Biochemist: The target is a YdhG-like domain-containing protein from Pedobacter, with this sequence: MKTDFVEIFQTIRAAMQAYEAMGFNDRVNSETAYELWSEKEVVIDGKKRLGWFFASVVIMKNYVGFYFMPIYLEPEMKTAFDPKLLKHLKGKSCFHIKKLDFELLSMIESAMGEGFKLYKEKGWVD

The starting design is a minibinder of 63 residues: MTEKRRRRRERRLRYYLAFQDWHRENRIGGETFAPTFGKFADIADDDDTDNVDVDAVLALLLQ

Predicted structure:
Amino acid sequence: MKTDFVEIFQTIRAAMQAYEAMGFNDRVNSETAYELWSEKEVVIDGKKRLGWFFASVVIMKNYVGFYFMPIYLEPEMKTAFDPKLLKHLKGKSCFHIKKLDFELLSMIESAMGEGFKLYKEKGWVD
Amino acid sequence: MTEKRRRRRERRLRYYLAFQDWHRENRIGGETFAPTFGKFADIADDDDTDNVDVDAVLALLLQ
Repeated sequence: MKTDFVEIFQTIRAAMQAYEAMGFNDRVNSETAYELWSEKEVVIDGKKRLGWFFASVVIMKNYVGFYFMPIYLEPEMKTAFDPKLLKHLKGKSCFHIKKLDFELLSMIESAMGEGFKLYKEKGWVD
Repeated sequence: MTEKRRRRRERRLRYYLAFQDWHRENRIGGETFAPTFGKFADIADDDDTDNVDVDAVLALLLQ
């Protein structure tokens, strides 16, 4: 069970870094924030988009925030997530993490897999 | 309802695109994208209306 926010952040970041080989780029990688973006050109209504946000982990004052764009863009994705993970969802896109065990980490990893699958289907990542 | 789900997805995509454009034009001090988008989305995204003034919400984020 991890309760130190730096340790929680570093653990989640390590799991996210696997996606750098899957078409994502770490546009932000600092001691307190890590952000993954697809650099694939996405064109919506004839306009080129300069990147497509996927996920981020950020140390906040009272929690480690795992920001997960797929659940915002495709709200029905919640039906694929374990209720134990969903109880951490605050607002529309951020999971608030204060304690991290292997089970919760595994659920976060599974969620990233679902988000990646969506992004591939939508053409938002190569 | 399938129509309600479709409108929500379309609305959320529209809000993300508007925020992305705003954030690109208004980046301040290397601010990270995700927490600011989270605040924007929580203010702007109301299932009861499609008429949110996105520019007004974005202006609140600058305060």

Where does it sit on the target?

Structural biologist: Two of its helices cover a site made of strands, helices and loops. Helix 1 lies across the target's W52, with arginines near the target's acidic E74 and E76 and an aspartate near its basic R49. Helix 2 runs from the target's strand residues E35, V58 and Y67 past its Y72 to the loop carrying K92. All the structures and outcomes are computed rather than measured, so a change in binding means a change in how a model rates that variant's predicted interface.

Biochemist: The first round puts A41F into the binder's helix 2. How does it fare?

Structural biologist: It scores below the starting design. Alanine rests against the target's Y72, and phenylalanine does the same without finding another partner. A salt bridge appears elsewhere, between binder D21 and target K47, but the variant still loses. The position may have little room for a ring.

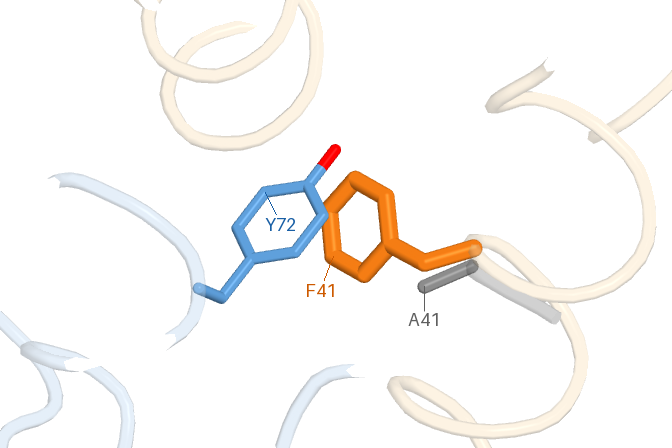
A41F beside target Y72, with the old side chain in gray, the new one in orange and the target in blue. Here and below, any dashes link polar atoms that lie close in one sampled model; the text goes by what most predictions agree on, which may be fewer bonds.

Biochemist: What about Y16I, in helix 1?

Structural biologist: The predicted effect is negative. Tyrosine nestles among the target's W52, F53, M69 and L73 and hydrogen bonds to the backbone of F53. Isoleucine keeps most of those neighbors and adds target Y72, but loses both links to F53. I infer that this patch favors tyrosine's reach and hydroxyl over a short, branched hydrocarbon.

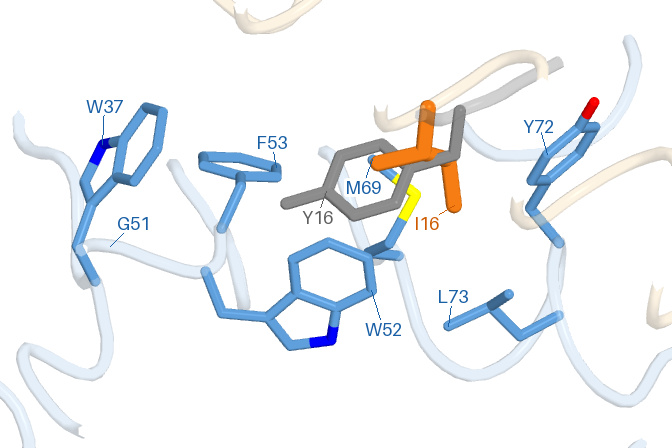
Y16I among target W52, F53, M69, Y72 and L73.

Biochemist: And a lysine in helix 2, A41K?

Structural biologist: That scores below the start too. Lysine stays against target Y72 and adds a hydrogen bond to target S93. Since an aromatic ring and a flexible, charged chain both do worse than alanine, size is the likeliest shared problem.

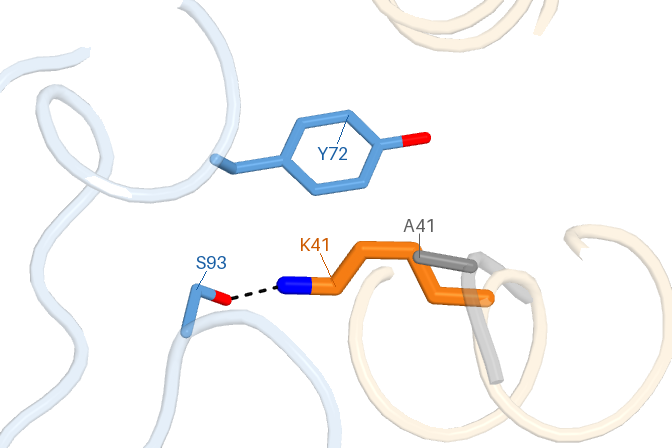
A41K with target Y72 and S93.

Biochemist: R24E reverses a charge in helix 1. What happens?

Structural biologist: It scores about level with the start, which remains the best design so far. Arginine only grazes the target's L50, while glutamate settles against it. Meanwhile binder P35 loses contact with target V58, so a gain and a loss may cancel.

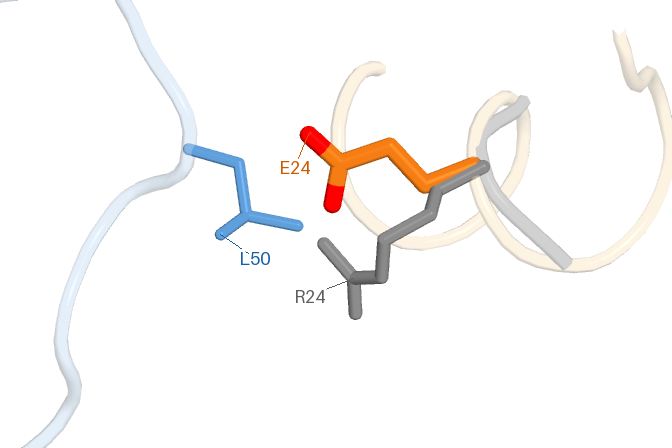
R24E next to target L50.

Biochemist: How does R27P do, in the loop between the two helices?

Structural biologist: It scores above the start and is carried forward. Neither arginine nor proline makes lasting contact with the target. Elsewhere, binder T32 gains a hydrogen bond to target E35, and binder D45 loses its backbone hydrogen bond to target K92. Proline restricts the backbone and might help the loop position the helices, but the contacts alone don't explain the gain.

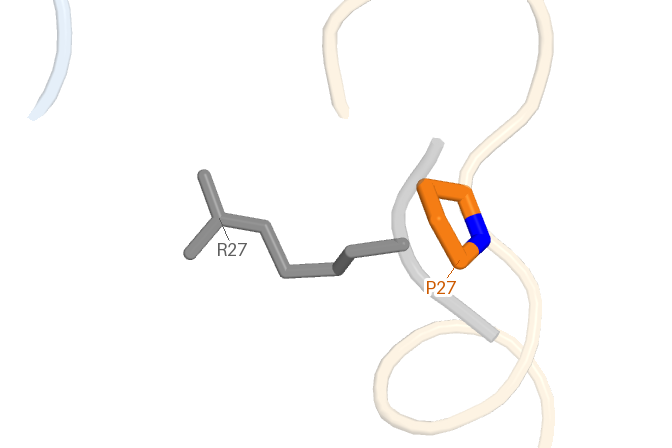
R27P in the binder's loop, with no target residue near enough to be drawn.

Biochemist: With that proline in place, what does the loop replacement D46A do?

Structural biologist: Its predicted effect is positive, so the best design so far now has R27P and D46A. Aspartate merely brushes target K92, and alanine has no stable partner on the target. Next door, binder D45 regains its backbone hydrogen bond to K92, although binder R12 also comes close to that lysine's like charge. Removing one of several neighboring aspartates may ease repulsion within the binder and let this segment settle.

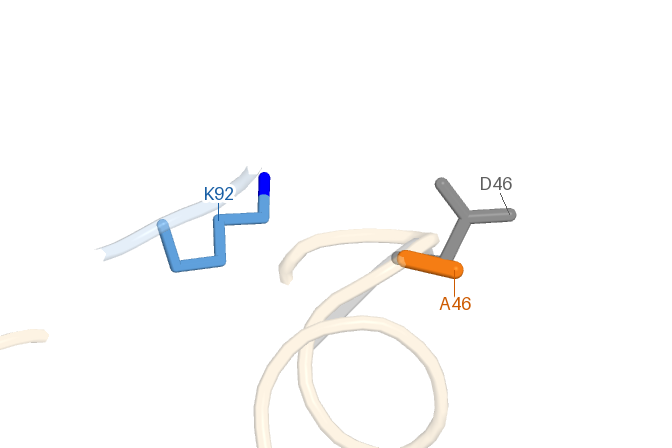
D46A near target K92.

Biochemist: What comes of Y16L in helix 1?

Structural biologist: It scores far below the best design so far. Leucine reaches the target's M69 and L73 but gives up tyrosine's contacts with W52 and F53, including the backbone hydrogen bond. Binder L13 also comes away from target W52. Both aliphatic replacements at position 16 lose F53, which suggests that hydrophobicity alone is not enough. Losing W52 as well may account for the size of this drop.

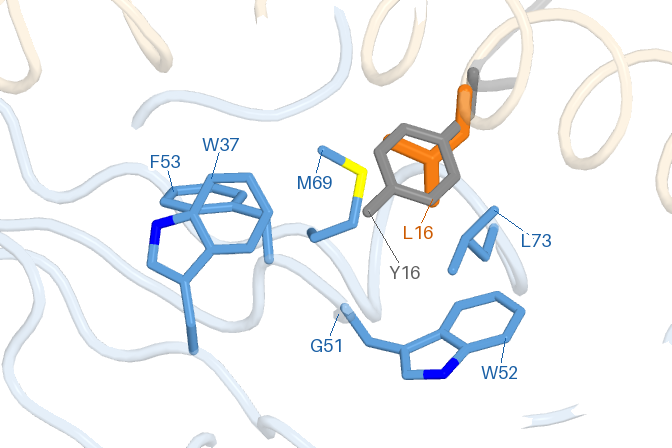
Y16L among target W52, F53, M69 and L73.

Biochemist: And leucine in helix 2, with F37L?

Structural biologist: The effect is predicted to be negative. Phenylalanine lies against the target's M69 and Y72, whereas leucine keeps M69 and trades Y72 for F53. Binder Y16 also loses touch with target L73. A broad, flat ring probably spans the space between the methionine and the tyrosine better.

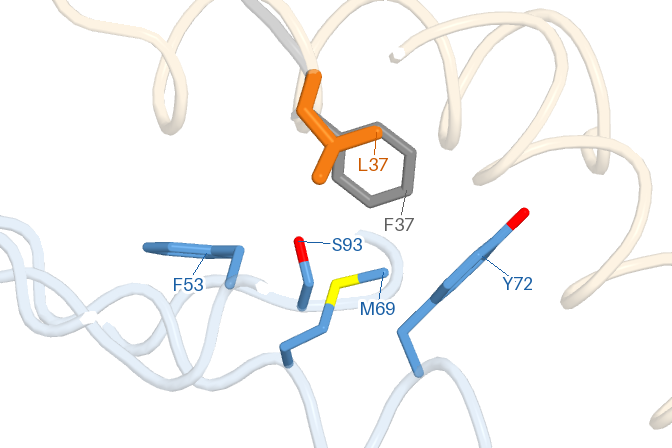
F37L with target F53, M69, Y72 and S93.

Biochemist: Further along that helix, how does D42L compare?

Structural biologist: It scores below the best design so far. Aspartate hydrogen bonds to the backbone of target K92. Leucine's side chain cannot, and it only skims target G91. An exposed loop backbone offers polar partners, so a short hydrogen bond acceptor seems to suit it better.

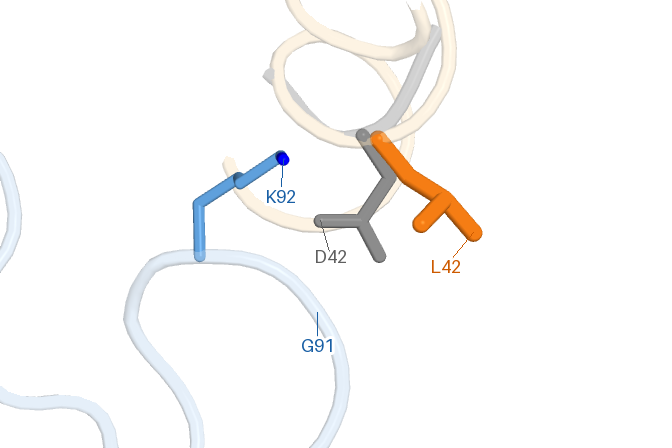
D42L beside target G91 and K92.

Biochemist: What does the same replacement do a turn later, as D45L?

Structural biologist: The predicted effect is about neutral, and aspartate stays. It hydrogen bonds to target Y72, bonds through its backbone to target K92, and leans on both. Leucine loses the hydrogen bonds but preserves the packing. Its larger nonpolar surface may make up the difference against the ring and the lysine's hydrocarbon stem.

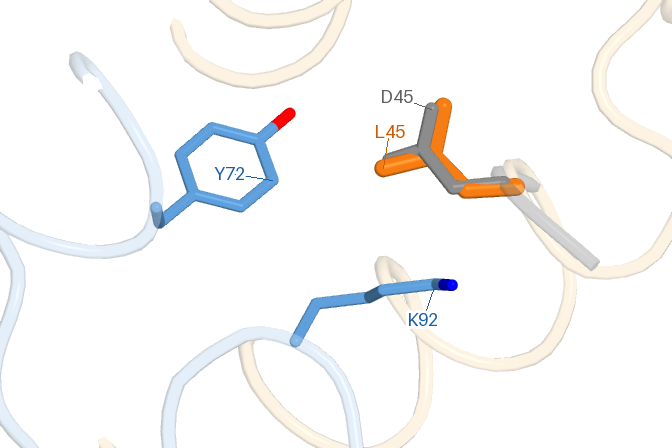
D45L with target Y72 and K92.

Biochemist: What about P35F, early in helix 2?

Structural biologist: This variant scores below the best design so far. Proline sits on the target's strand residues V58 and Y67, while phenylalanine finds no consistent contact. Helix 1 is affected too, with binder L13, Y16 and L17 losing target W52, F53 and I44, respectively. The bulky, rigid ring may fit poorly enough to shift the whole binder.

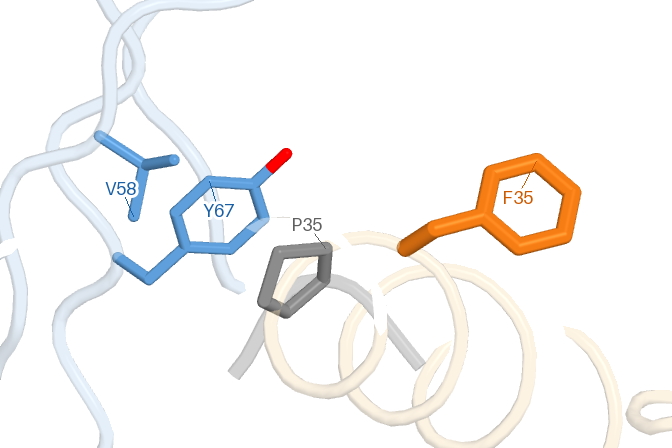
P35F near target V58 and Y67.

Biochemist: D21E lengthens an acidic side chain in helix 1. How does that round go?

Structural biologist: The predicted effect is negative. Both acids form salt bridges with the target's K47 and R49. With glutamate, however, binder L17 and Q20 lose their hydrogen bonds to R49, and binder R24 leaves target L50. The extra methylene seems to preserve the charge pairing at the expense of the fit around it.

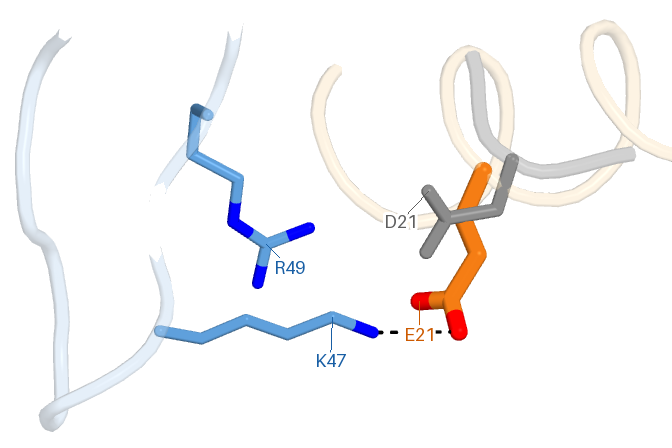
D21E facing target K47 and R49.

Biochemist: And exchanging one base for another in that helix, R9K?

Structural biologist: There is essentially no change, so arginine is retained. Lysine keeps the salt bridge to target E74, though not arginine's packing against it. The positive charge appears to matter more here than the group that carries it.

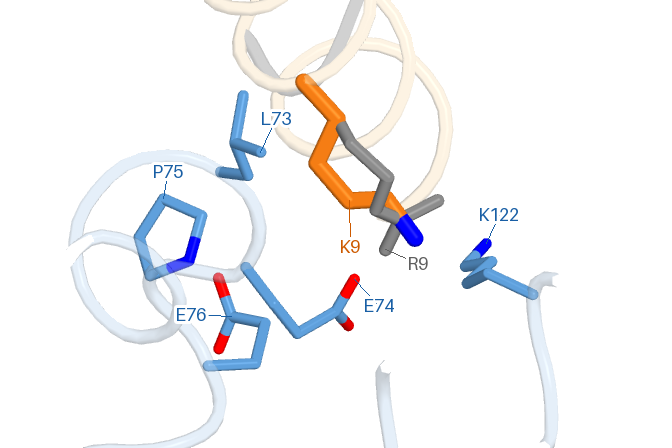
R9K with target E74 and nearby L73, P75, E76 and K122.

Biochemist: What does D21N do?

Structural biologist: It scores below the best design so far. Asparagine is about the size of aspartate but uncharged, so both salt bridges to target K47 and R49 disappear, leaving a glancing contact with R49. Binder L17 also loses its backbone hydrogen bond to that arginine. Together with D21E, this suggests that the target's basic loop favors both a negative charge and a short side chain.

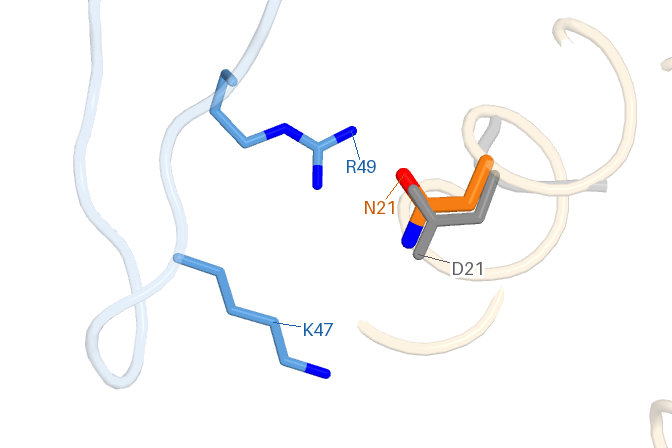
D21N facing target K47 and R49.

Biochemist: How does R24E fare now that the design carries R27P and D46A?

Structural biologist: Here its predicted effect is negative. In this background arginine rests on target L50, despite the like charge of target K47 nearby. Glutamate hardly reaches L50, and binder Q20 loses its hydrogen bond to target R49. In the earlier round arginine had little packing to lose, which may be why the same replacement was neutral there.

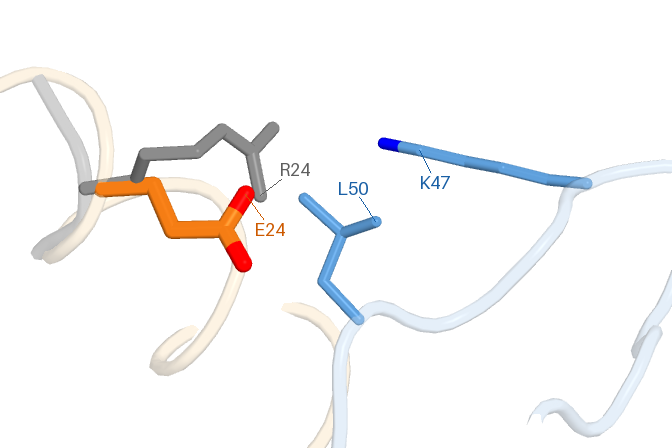
R24E with target K47 and L50.

Biochemist: What happens with P35Q in helix 2?

Structural biologist: It scores above the best design so far and joins R27P and D46A. Glutamine keeps proline's contacts with target V58 and Y67 and extends to target M60, although binder T32 loses its contacts with target V28 and E35. A slender, flexible side chain can plausibly lie along these strands in a way that phenylalanine cannot.

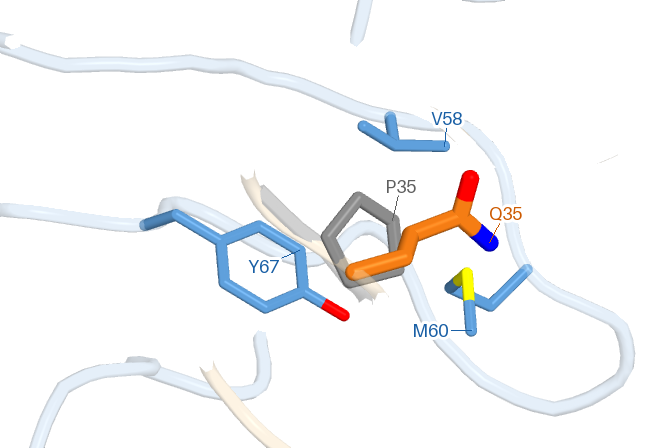
P35Q against target V58, M60 and Y67.

Biochemist: On that design, what is the effect of L17T in helix 1?

Structural biologist: The two score about the same, and leucine stays. Threonine touches the same target residues, I44, R49 and W52, though the backbone hydrogen bond to R49 goes. Binder L13 now reaches target I44 as well, perhaps compensating for the smaller side chain.

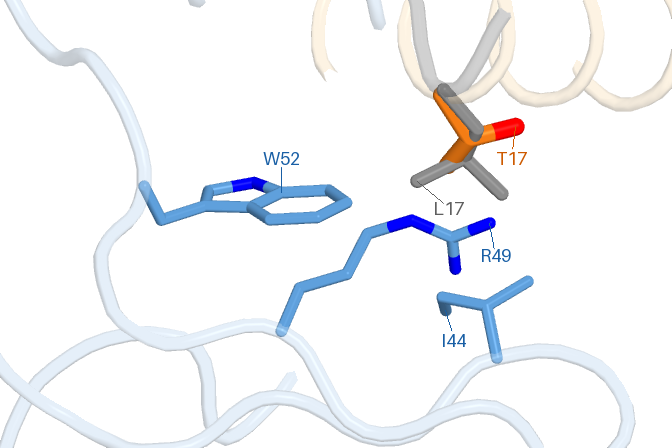
L17T among target I44, R49 and W52.

Biochemist: And A34R, near the start of helix 2?

Structural biologist: The predicted effect is strongly negative. Alanine tucks against target F53 and Y67 while its backbone hydrogen bonds to target E35. Arginine keeps that packing, adds target V58 and forms a salt bridge with E35, but the backbone bond is lost. Binder L13 and Y16 also lose target W52 and F53, respectively, and touch target W124. The long side chain probably displaces the binder, at a cost the salt bridge cannot repay.

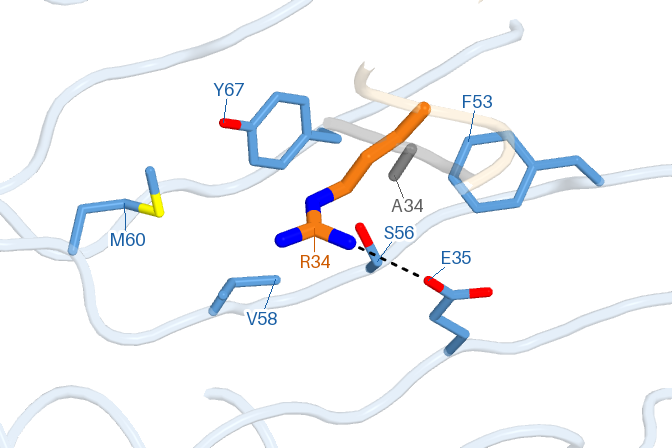
A34R with target E35, F53, V58 and Y67.

Biochemist: How about D45W, at the other end of that helix?

Structural biologist: It scores roughly level with the best design so far and is not kept. Like aspartate, tryptophan contacts target Y72 and K92 and hydrogen bonds to Y72, but it lacks the backbone bond to K92. As with leucine, the packing survives, so this position seems to accommodate very different side chains.

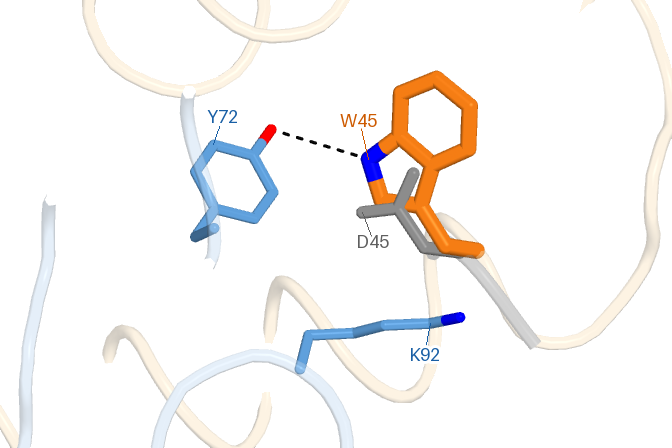
D45W with target Y72 and K92.

Biochemist: Which design is best overall?

Structural biologist: The one combining R27P, P35Q and D46A. It scores far above the start, and its interface is predicted with confidence. Its sequence is: MTEKRRRRRERRLRYYLAFQDWHRENPIGGETFAQTFGKFADIADADDTDNVDVDAVLALLLQ

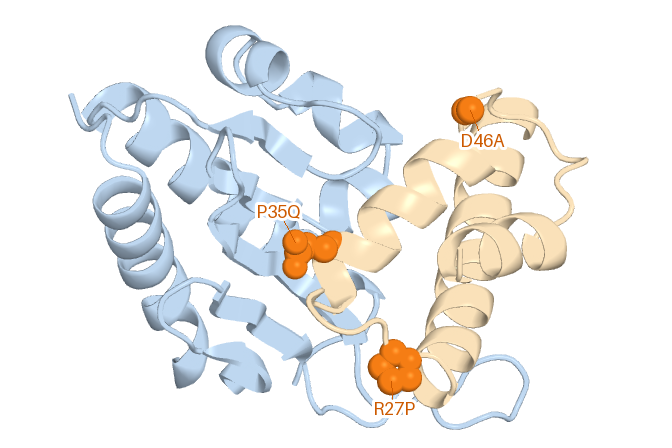
The whole final complex, with the target in pale blue, the binder in pale orange and the side chains changed by R27P, P35Q and D46A as orange spheres.

Biochemist: So what does this target want from a binder?

Structural biologist: The predictions favor an aromatic center, with binder Y16 against the target's W52, F53, M69 and L73, and binder F37 against its M69 and Y72. Around that center they favor aspartate at binder position 21, paired with target K47 and R49, and a hydrogen bond acceptor at 42 for the backbone of target K92. Binder positions 34 and 41 do best as alanine, 35 as a flexible glutamine, and 24 as arginine when it can rest on target L50. In the binder's loops, proline at 27 and alanine at 46 are favored even without lasting target contacts.

There is some freedom at binder position 9, where either base pairs with target E74, at 17, which accepts threonine, and at 45, which accepts leucine or tryptophan. The predictions argue against aliphatic substitutes for the binder's aromatics at 16 and 37, bulk at 34 or 41, phenylalanine at 35, leucine at 42, and lengthening or neutralizing the acid at 21.